# Mutating a helical minibinder against Efquatrovirus cytidine deaminase

The target was a cytidine deaminase from Efquatrovirus, possibly just one domain of the protein. Its binding site combined a tryptophan-rich surface, bordered by polar and charged loops, with a C-terminal helix bearing lysines and aliphatic side chains.

Target sequence: MKYTKNDLYEGMKLRCVSTIEPHWWNVGKQYEVEKRTDGLFILKDETGYIWNSWLILDFLNGKSHCKMELVEEEKEMKKYAKITKYAGLIDTDKENGLEIGKEYEIVRFSGVSEDCWVYLNDKRPEYFISETQYELVEKEEVPTLKANVDLKSVIQAKLDELTTEAERLFKKRDRLEQQAINLNKKAQKLKEVIETIKEFE

Starting 80-residue binder: MSEEERQRLLRRIVALIIRELSDIAQEADYDLSDEDLEIIRRVFDLLERMIDELEDEETREIFRGQAERVKERIFGRYEQ

All structures here, and every gain, loss or unchanged result, were computed rather than measured.

At the start, binder helix 1 ran across target Trp24, Trp51 and Asn52, helix 2 reached target Ile197, and helix 3 met target Trp54, Asp58 and the Lys63–His65 loop. Each step mutated the best design so far, called the parent, and was compared with it. Mutations always refer to the binder.

## Step 1: Glu20→Lys, Ile24→Met and Ile62→Glu

This combination was predicted to be severely damaging. Binder Glu20 had grazed target Lys186, so a lysine there may have been repelled. Binder Ile24 had brushed target Leu183, and Ile62 had rested on target Ser64. The mutant could not be placed reliably, and the three effects could not be separated.

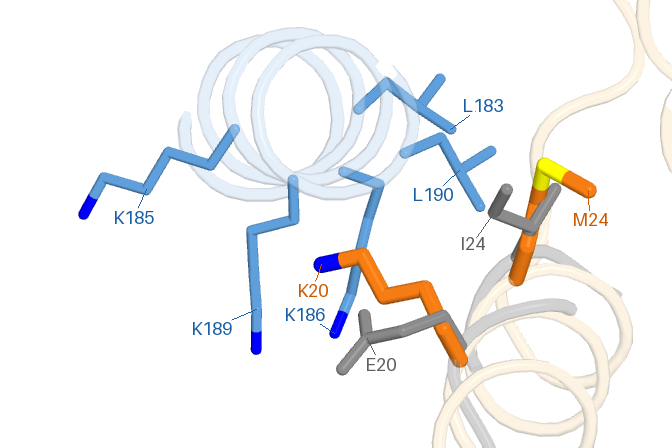
Glu20→Lys and Ile24→Met, overlaid on the parent's pose near target Leu183, Lys186 and Leu190, with old side chains gray, new ones orange and target residues blue. These views use one predicted model apiece and draw its polar contacts as dashes; the text follows the consensus of the predictions, so the two can differ.

## Step 2: Arg19→Glu

The charge reversal was predicted to be highly damaging. Arginine had lain against target Tyr49, Trp51 and Leu55, whereas the mutant had no dependable pose. Arginine's long chain and flat cationic tip suit aromatic surfaces, and a shorter, negative glutamate probably could not replace them.

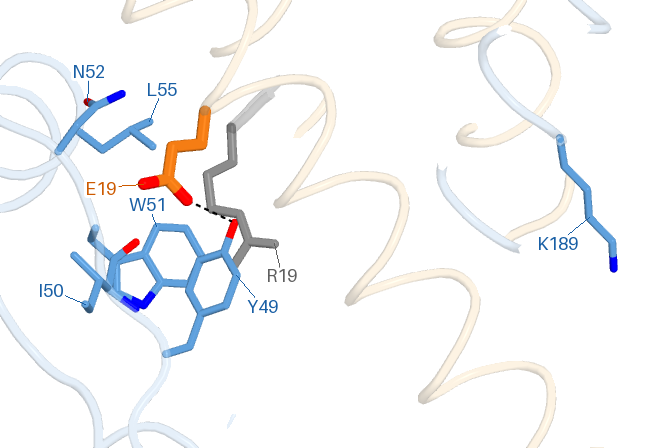
Arg19→Glu beside target Tyr49, Trp51 and Leu55.

## Step 3: Arg69→His

Histidine here was predicted to be very damaging. Binder Arg69 had formed a salt bridge with target Asp58 and a hydrogen bond to the backbone of target Lys63. Shorter and mostly neutral, histidine likely lacked the reach and charge for this, though no trustworthy pose was available to check.

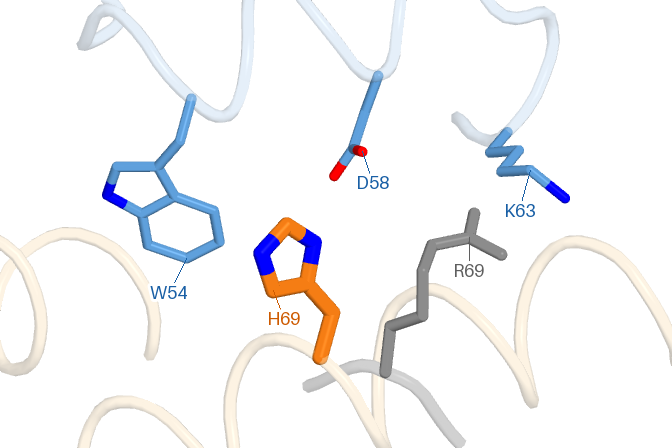
Arg69→His near target Trp54, Asp58 and Lys63.

## Step 4: Arg19→Glu, Asp23→Asn and Phe63→Glu

Together these were predicted to be severely damaging, leaving the binder's placement uncertain. Binder Asp23 had bonded with target Asn52 and Lys186, and Phe63 had pressed against target Ile20 and His65. Since Arg19→Glu was already very costly alone, the result said little about the other two.

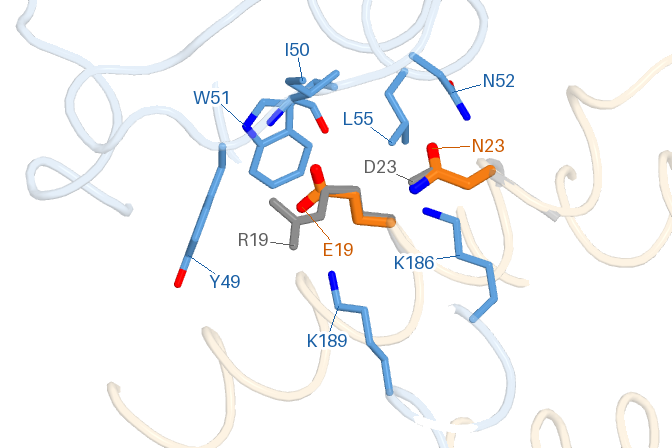
Arg19→Glu and Asp23→Asn, overlaid on the parent's pose near target Trp51, Asn52 and Lys186.

## Step 5: Ile62→Ala

Trimming this side chain was predicted to be strongly damaging, and no convincing pose remained. Isoleucine had leaned on target Ser64, a modest contact that hardly explained so large an effect. Its bulk may have helped seat helix 3 against the loop.

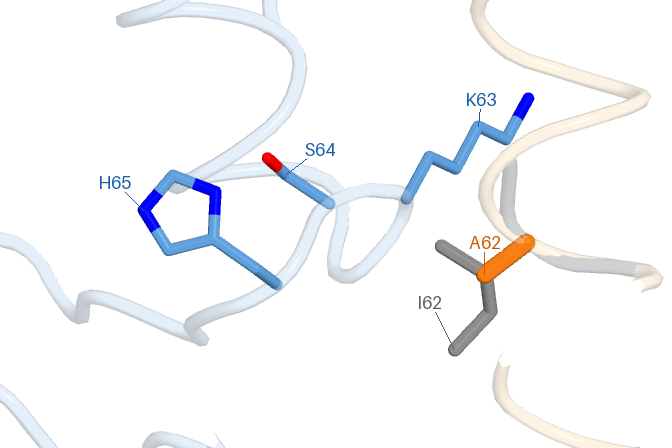
Ile62→Ala, overlaid on the parent's pose beside target Lys63, Ser64 and His65.

## Step 6: Arg11→Leu, Ala15→Val and Gln66→Trp

The trio was predicted to be highly damaging. Binder Arg11 had paired with target Glu21, Ala15 had touched target Trp24, and Gln66 had hydrogen-bonded to target Asp58, Ser64 and the Lys63 backbone. Trading polar partners for hydrophobic bulk was a plausible cause, but the mutant had no reliable pose and no mutation was isolated.

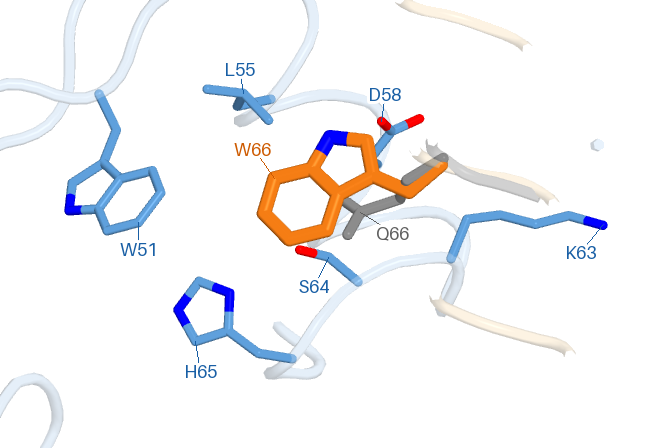
Gln66→Trp among target Asp58, Lys63, Ser64 and His65.

## Step 7: Ala15→Ile

This mutation was predicted to be strongly advantageous, and the mutant became the parent. Alanine had reached only target Trp24, while isoleucine also contacted target Glu21, Trp51 and His65. The branched hydrocarbon apparently filled space among the aromatic rings that a methyl group had left open. Elsewhere, hydrogen bonds appeared from binder Arg12 to target His23 and from binder Gln26 to target Asn52.

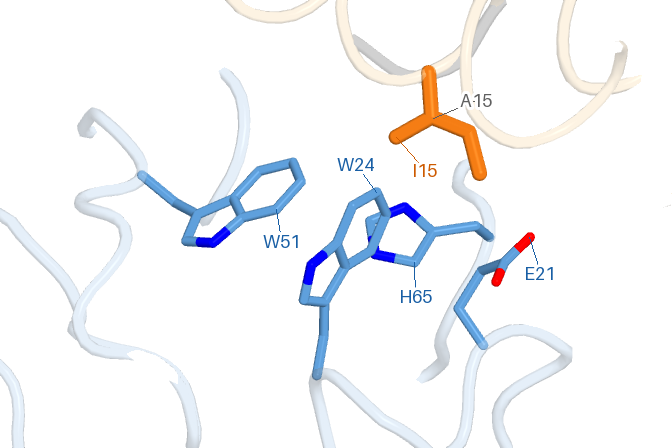
Ala15→Ile among target Glu21, Trp24, Trp51 and His65.

## Step 8: Leu9→Ala, Arg11→Lys and Gln66→Asp

These changes were predicted to be damaging. Alanine lost leucine's contact with target Phe200. Lysine kept arginine's charge but only skimmed target Ile20, giving up the hydrogen bond to its backbone and the salt bridge to target Glu21. Aspartate lost glutamine's hydrogen bonds and set a negative charge near target Asp58, a likely source of repulsion.

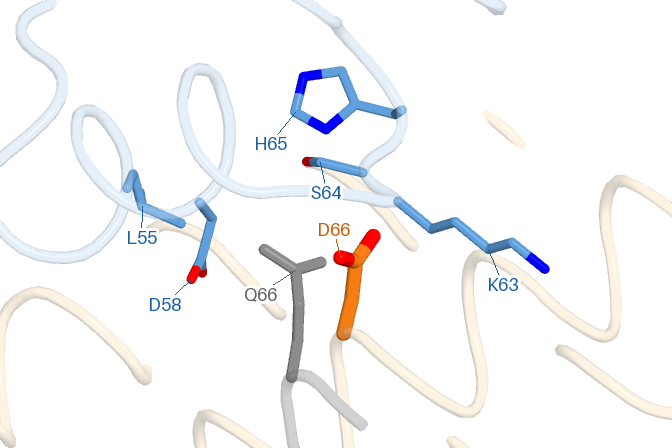
Gln66→Asp near target Asp58, Lys63 and Ser64.

## Step 9: Arg69→Asn

Asparagine was predicted to be damaging. It made no lasting contact where arginine had held target Asp58 and Lys63. The binder shifted, also losing contacts with target Lys186 and Leu183. Together with the histidine result, this suggested that position 69 needed length, positive charge or both.

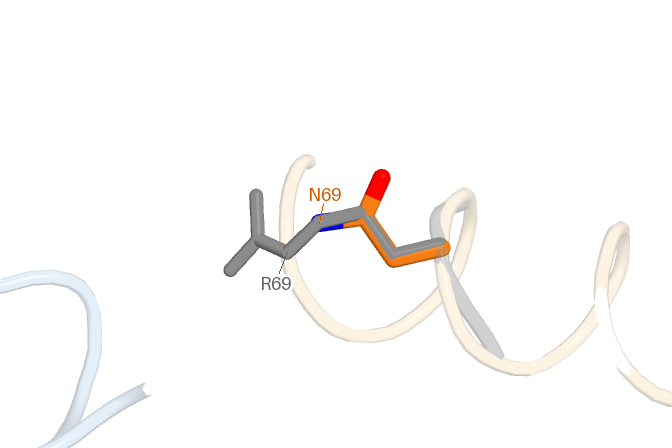
Arg69→Asn, with the parent overlaid on the new pose and no target residue close enough to draw.

## Step 10: Arg12→Ala, Leu16→Pro and Arg19→Leu

The set was predicted to be severely damaging and yielded no credible pose. Binder Arg12 had engaged target Glu21 and His23, Leu16 had covered target Trp24 and Tyr49, and Arg19 had met target Trp51 and Leu55. Besides disturbing all these contacts, the step put proline within helix 1, where it may have disrupted the backbone hydrogen bonding.

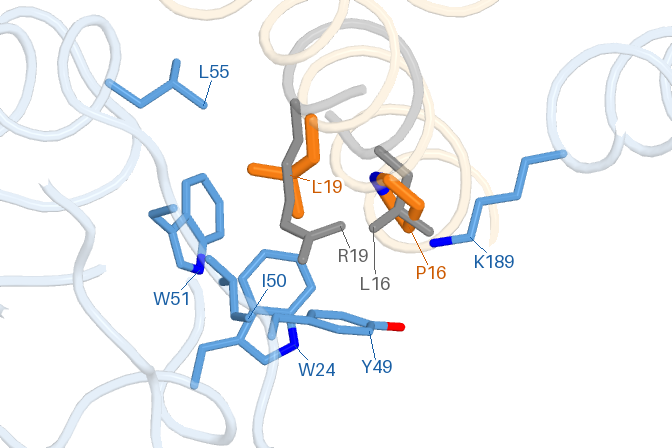
Arg19→Leu and Leu16→Pro beside target Trp24, Tyr49, Trp51 and Leu55.

## Step 11: Arg11→Glu, Gln26→Glu and Leu46→Glu

The three glutamates were predicted to be tolerated, with no real change, so the parent stayed. Binder Glu26 kept glutamine's contacts and added a salt bridge to target Lys5. Position 11 lost its bridge to target Glu21, and position 46 let go of target Ile194 and Ile197. Either the gain offset the losses, or those contacts mattered little.

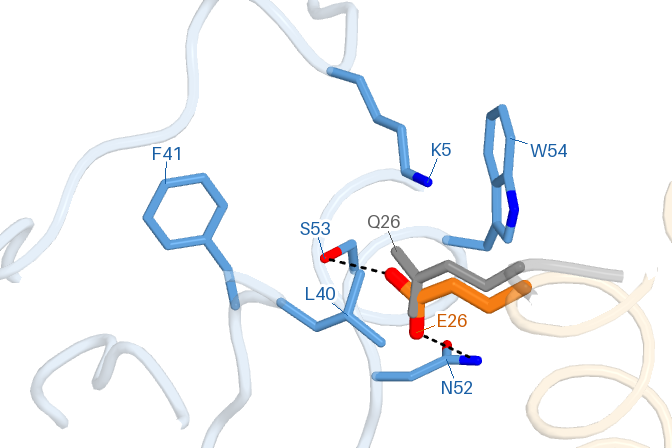
Gln26→Glu near target Lys5, Leu40, Asn52, Ser53 and Trp54.

## Step 12: Glu20→Ala, Ser22→Trp and Val43→Met

This variant was predicted to be very damaging, with no well-defined pose. Binder Glu20 and Val43 had touched target Leu190 and Ile194, respectively. Binder Ser22 had sat against target Leu55 and hydrogen-bonded to target Asn52, even through its backbone. Tryptophan may have been too large for such a close approach, although it was not tested alone.

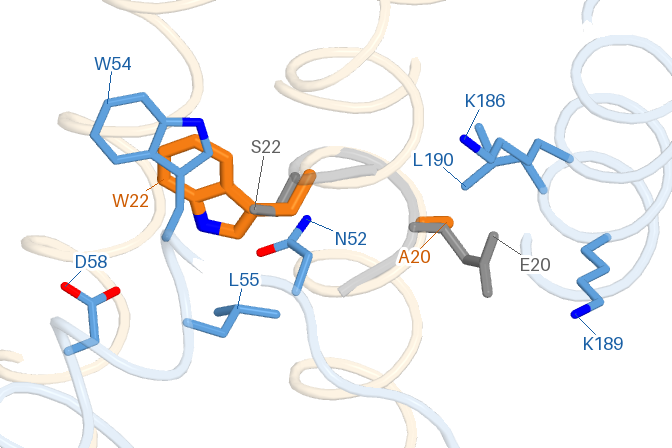
Ser22→Trp and Glu20→Ala, overlaid on the parent's pose near target Asn52, Leu55 and Leu190.

## Step 13: Ile13→Leu

The isomer swap was predicted to be tolerated, leaving things about level, and was not kept. Isoleucine had only brushed target Thr196, Ile197 and Phe200, and leucine had no consistent partner. The pose moved and the salt bridge from binder Glu27 to target Lys186 disappeared without evident cost.

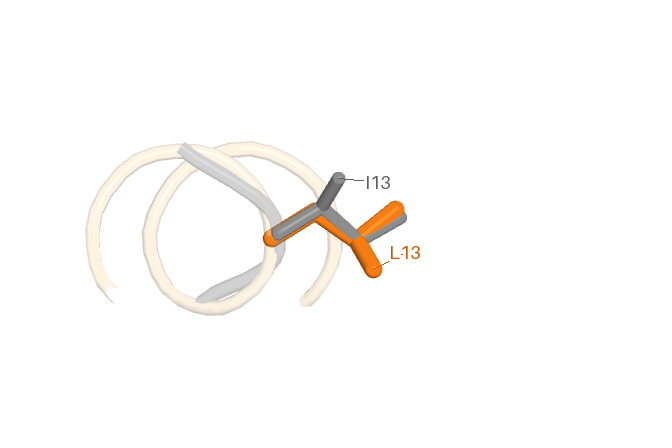
Ile13→Leu, with the parent overlaid on the new pose and no target residue near enough to show.

## Step 14: Glu3→Arg, Gln26→Glu and Arg73→Met

These mutations were predicted to be advantageous, and all were carried forward. Position 3 had no stable target contact before or after. Binder Glu26 hydrogen-bonded to the backbone of target Trp54, replacing glutamine's bonds to target Asn52 and Ser53, and Met73 lay against Trp54 as arginine had.

Binder Ser22, Gln66 and Val70 also came into contact with that tryptophan, although Ser22 left target Leu55. Better enclosure of the ring, which flexible, nonpolar methionine would suit, may explain the gain, but no single mutation could be credited.

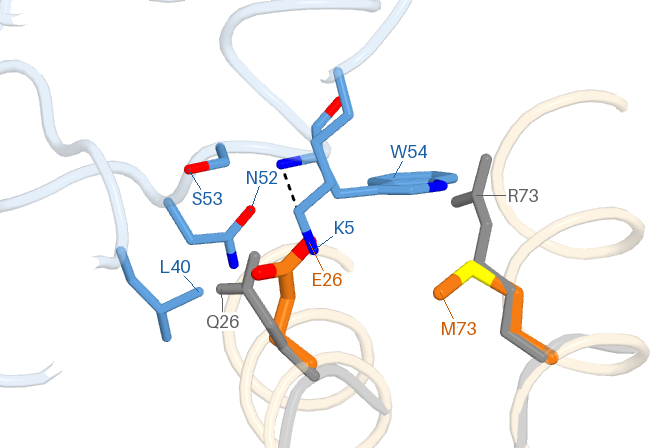
Gln26→Glu and Arg73→Met near target Asn52, Ser53 and Trp54, with the parent overlaid on the new pose.

## Step 15: Ile17→Thr, Val43→Ile and Gly65→Asp

The combination was predicted to be advantageous and became the parent. None of the replaced residues had been in steady contact with the target. Now binder Ile43, a carbon larger than valine, reached target Ile194, while Thr17 and Asp65 grazed target Val193 and Lys63, respectively. Binder Arg69 shifted its packing from target Lys63 to Trp54, and Arg12 regained its bond to target His23. Added hydrophobic contact may have helped, though the contributions were not separated.

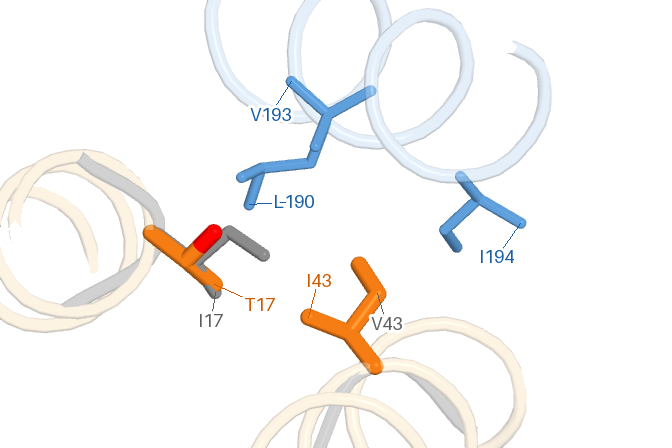
Val43→Ile and Ile17→Thr near target Leu190, Val193 and Ile194, with the parent overlaid on the new pose.

## Step 16: Leu46→Ile

Isoleucine was predicted to be tolerated but essentially neutral, so the parent was retained. Leucine had skimmed target Glu201, whereas isoleucine settled against target Ile197. A sensible hydrophobic pairing thus brought no clear benefit.

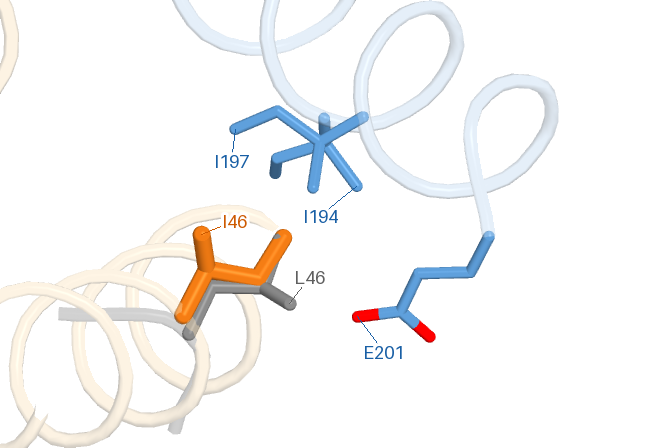
Leu46→Ile beside target Ile194, Ile197 and Glu201.

## Step 17: Leu16→Phe, Ser22→Ile and Glu26→Gln

This set was predicted to be strongly damaging. Despite its size, phenylalanine scarcely reached target Trp24, where leucine had covered both that ring and target Tyr49. Isoleucine touched target Trp54 and Leu55 but lacked serine's hydrogen bond to target Asn52. Glutamine kept only its packing against Trp54. Earlier parents had carried Gln26, so the reversion alone seemed an unlikely explanation for the whole drop.

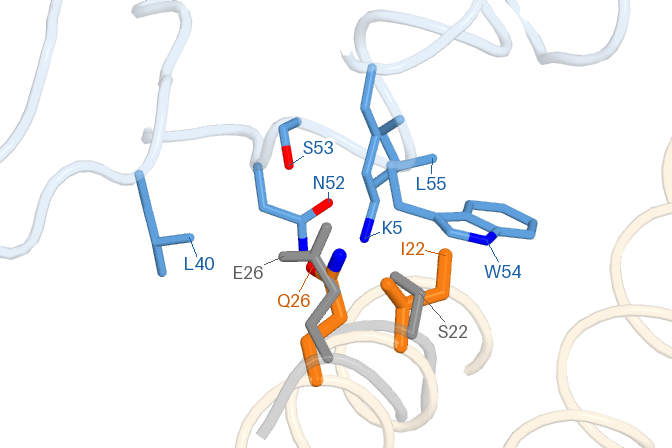
Glu26→Gln and Ser22→Ile near target Asn52, Ser53, Trp54 and Leu55.

## The resulting design

The best design came from step 15 and was predicted to be far better than the start. It carried Glu3→Arg, Ala15→Ile, Ile17→Thr, Gln26→Glu, Val43→Ile, Gly65→Asp and Arg73→Met, and its interface was modelled with confidence.

Final sequence: MSREERQRLLRRIVILTIRELSDIAEEADYDLSDEDLEIIRRIFDLLERMIDELEDEETREIFRDQAERVKEMIFGRYEQ

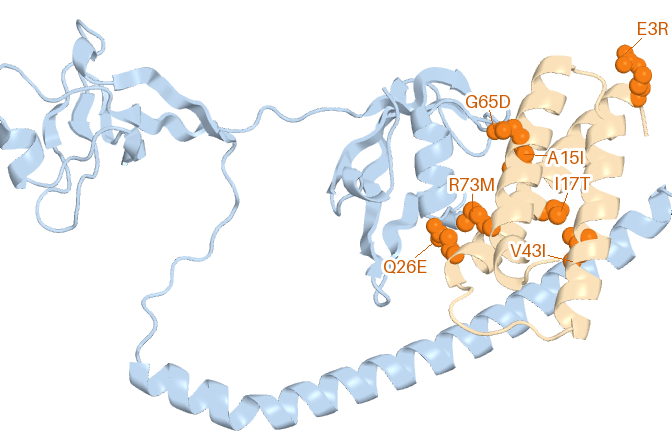
The whole final complex, with the target pale blue, the binder pale orange and side chains that differ from the start as orange spheres.

## What this target wants from a binder

On binder helix 1, the predictions favored close coverage of target Trp24 and Trp51: a branched hydrophobe at 15, leucine at 16 and arginine at 19. Ile15 was the only improvement traced to a single mutation. The favored designs also kept a small hydrogen-bonding serine at 22 and aspartate at 23 beside target Asn52.

On helix 3, they favored isoleucine's bulk at 62, with glutamine at 66 and a long, positive arginine at 69 facing target Asp58. Support for binder Glu26 and Met73 around target Trp54, and for binder Ile43 against target Ile194, came only from grouped mutations. Binder positions 13 and 46 appeared more forgiving.

The predictions argued most directly against an acid at binder position 19 and shorter side chains at 62 or 69. With less certainty, they also disfavored bulk at 22, proline or phenylalanine at 16, and aspartate or tryptophan at 66.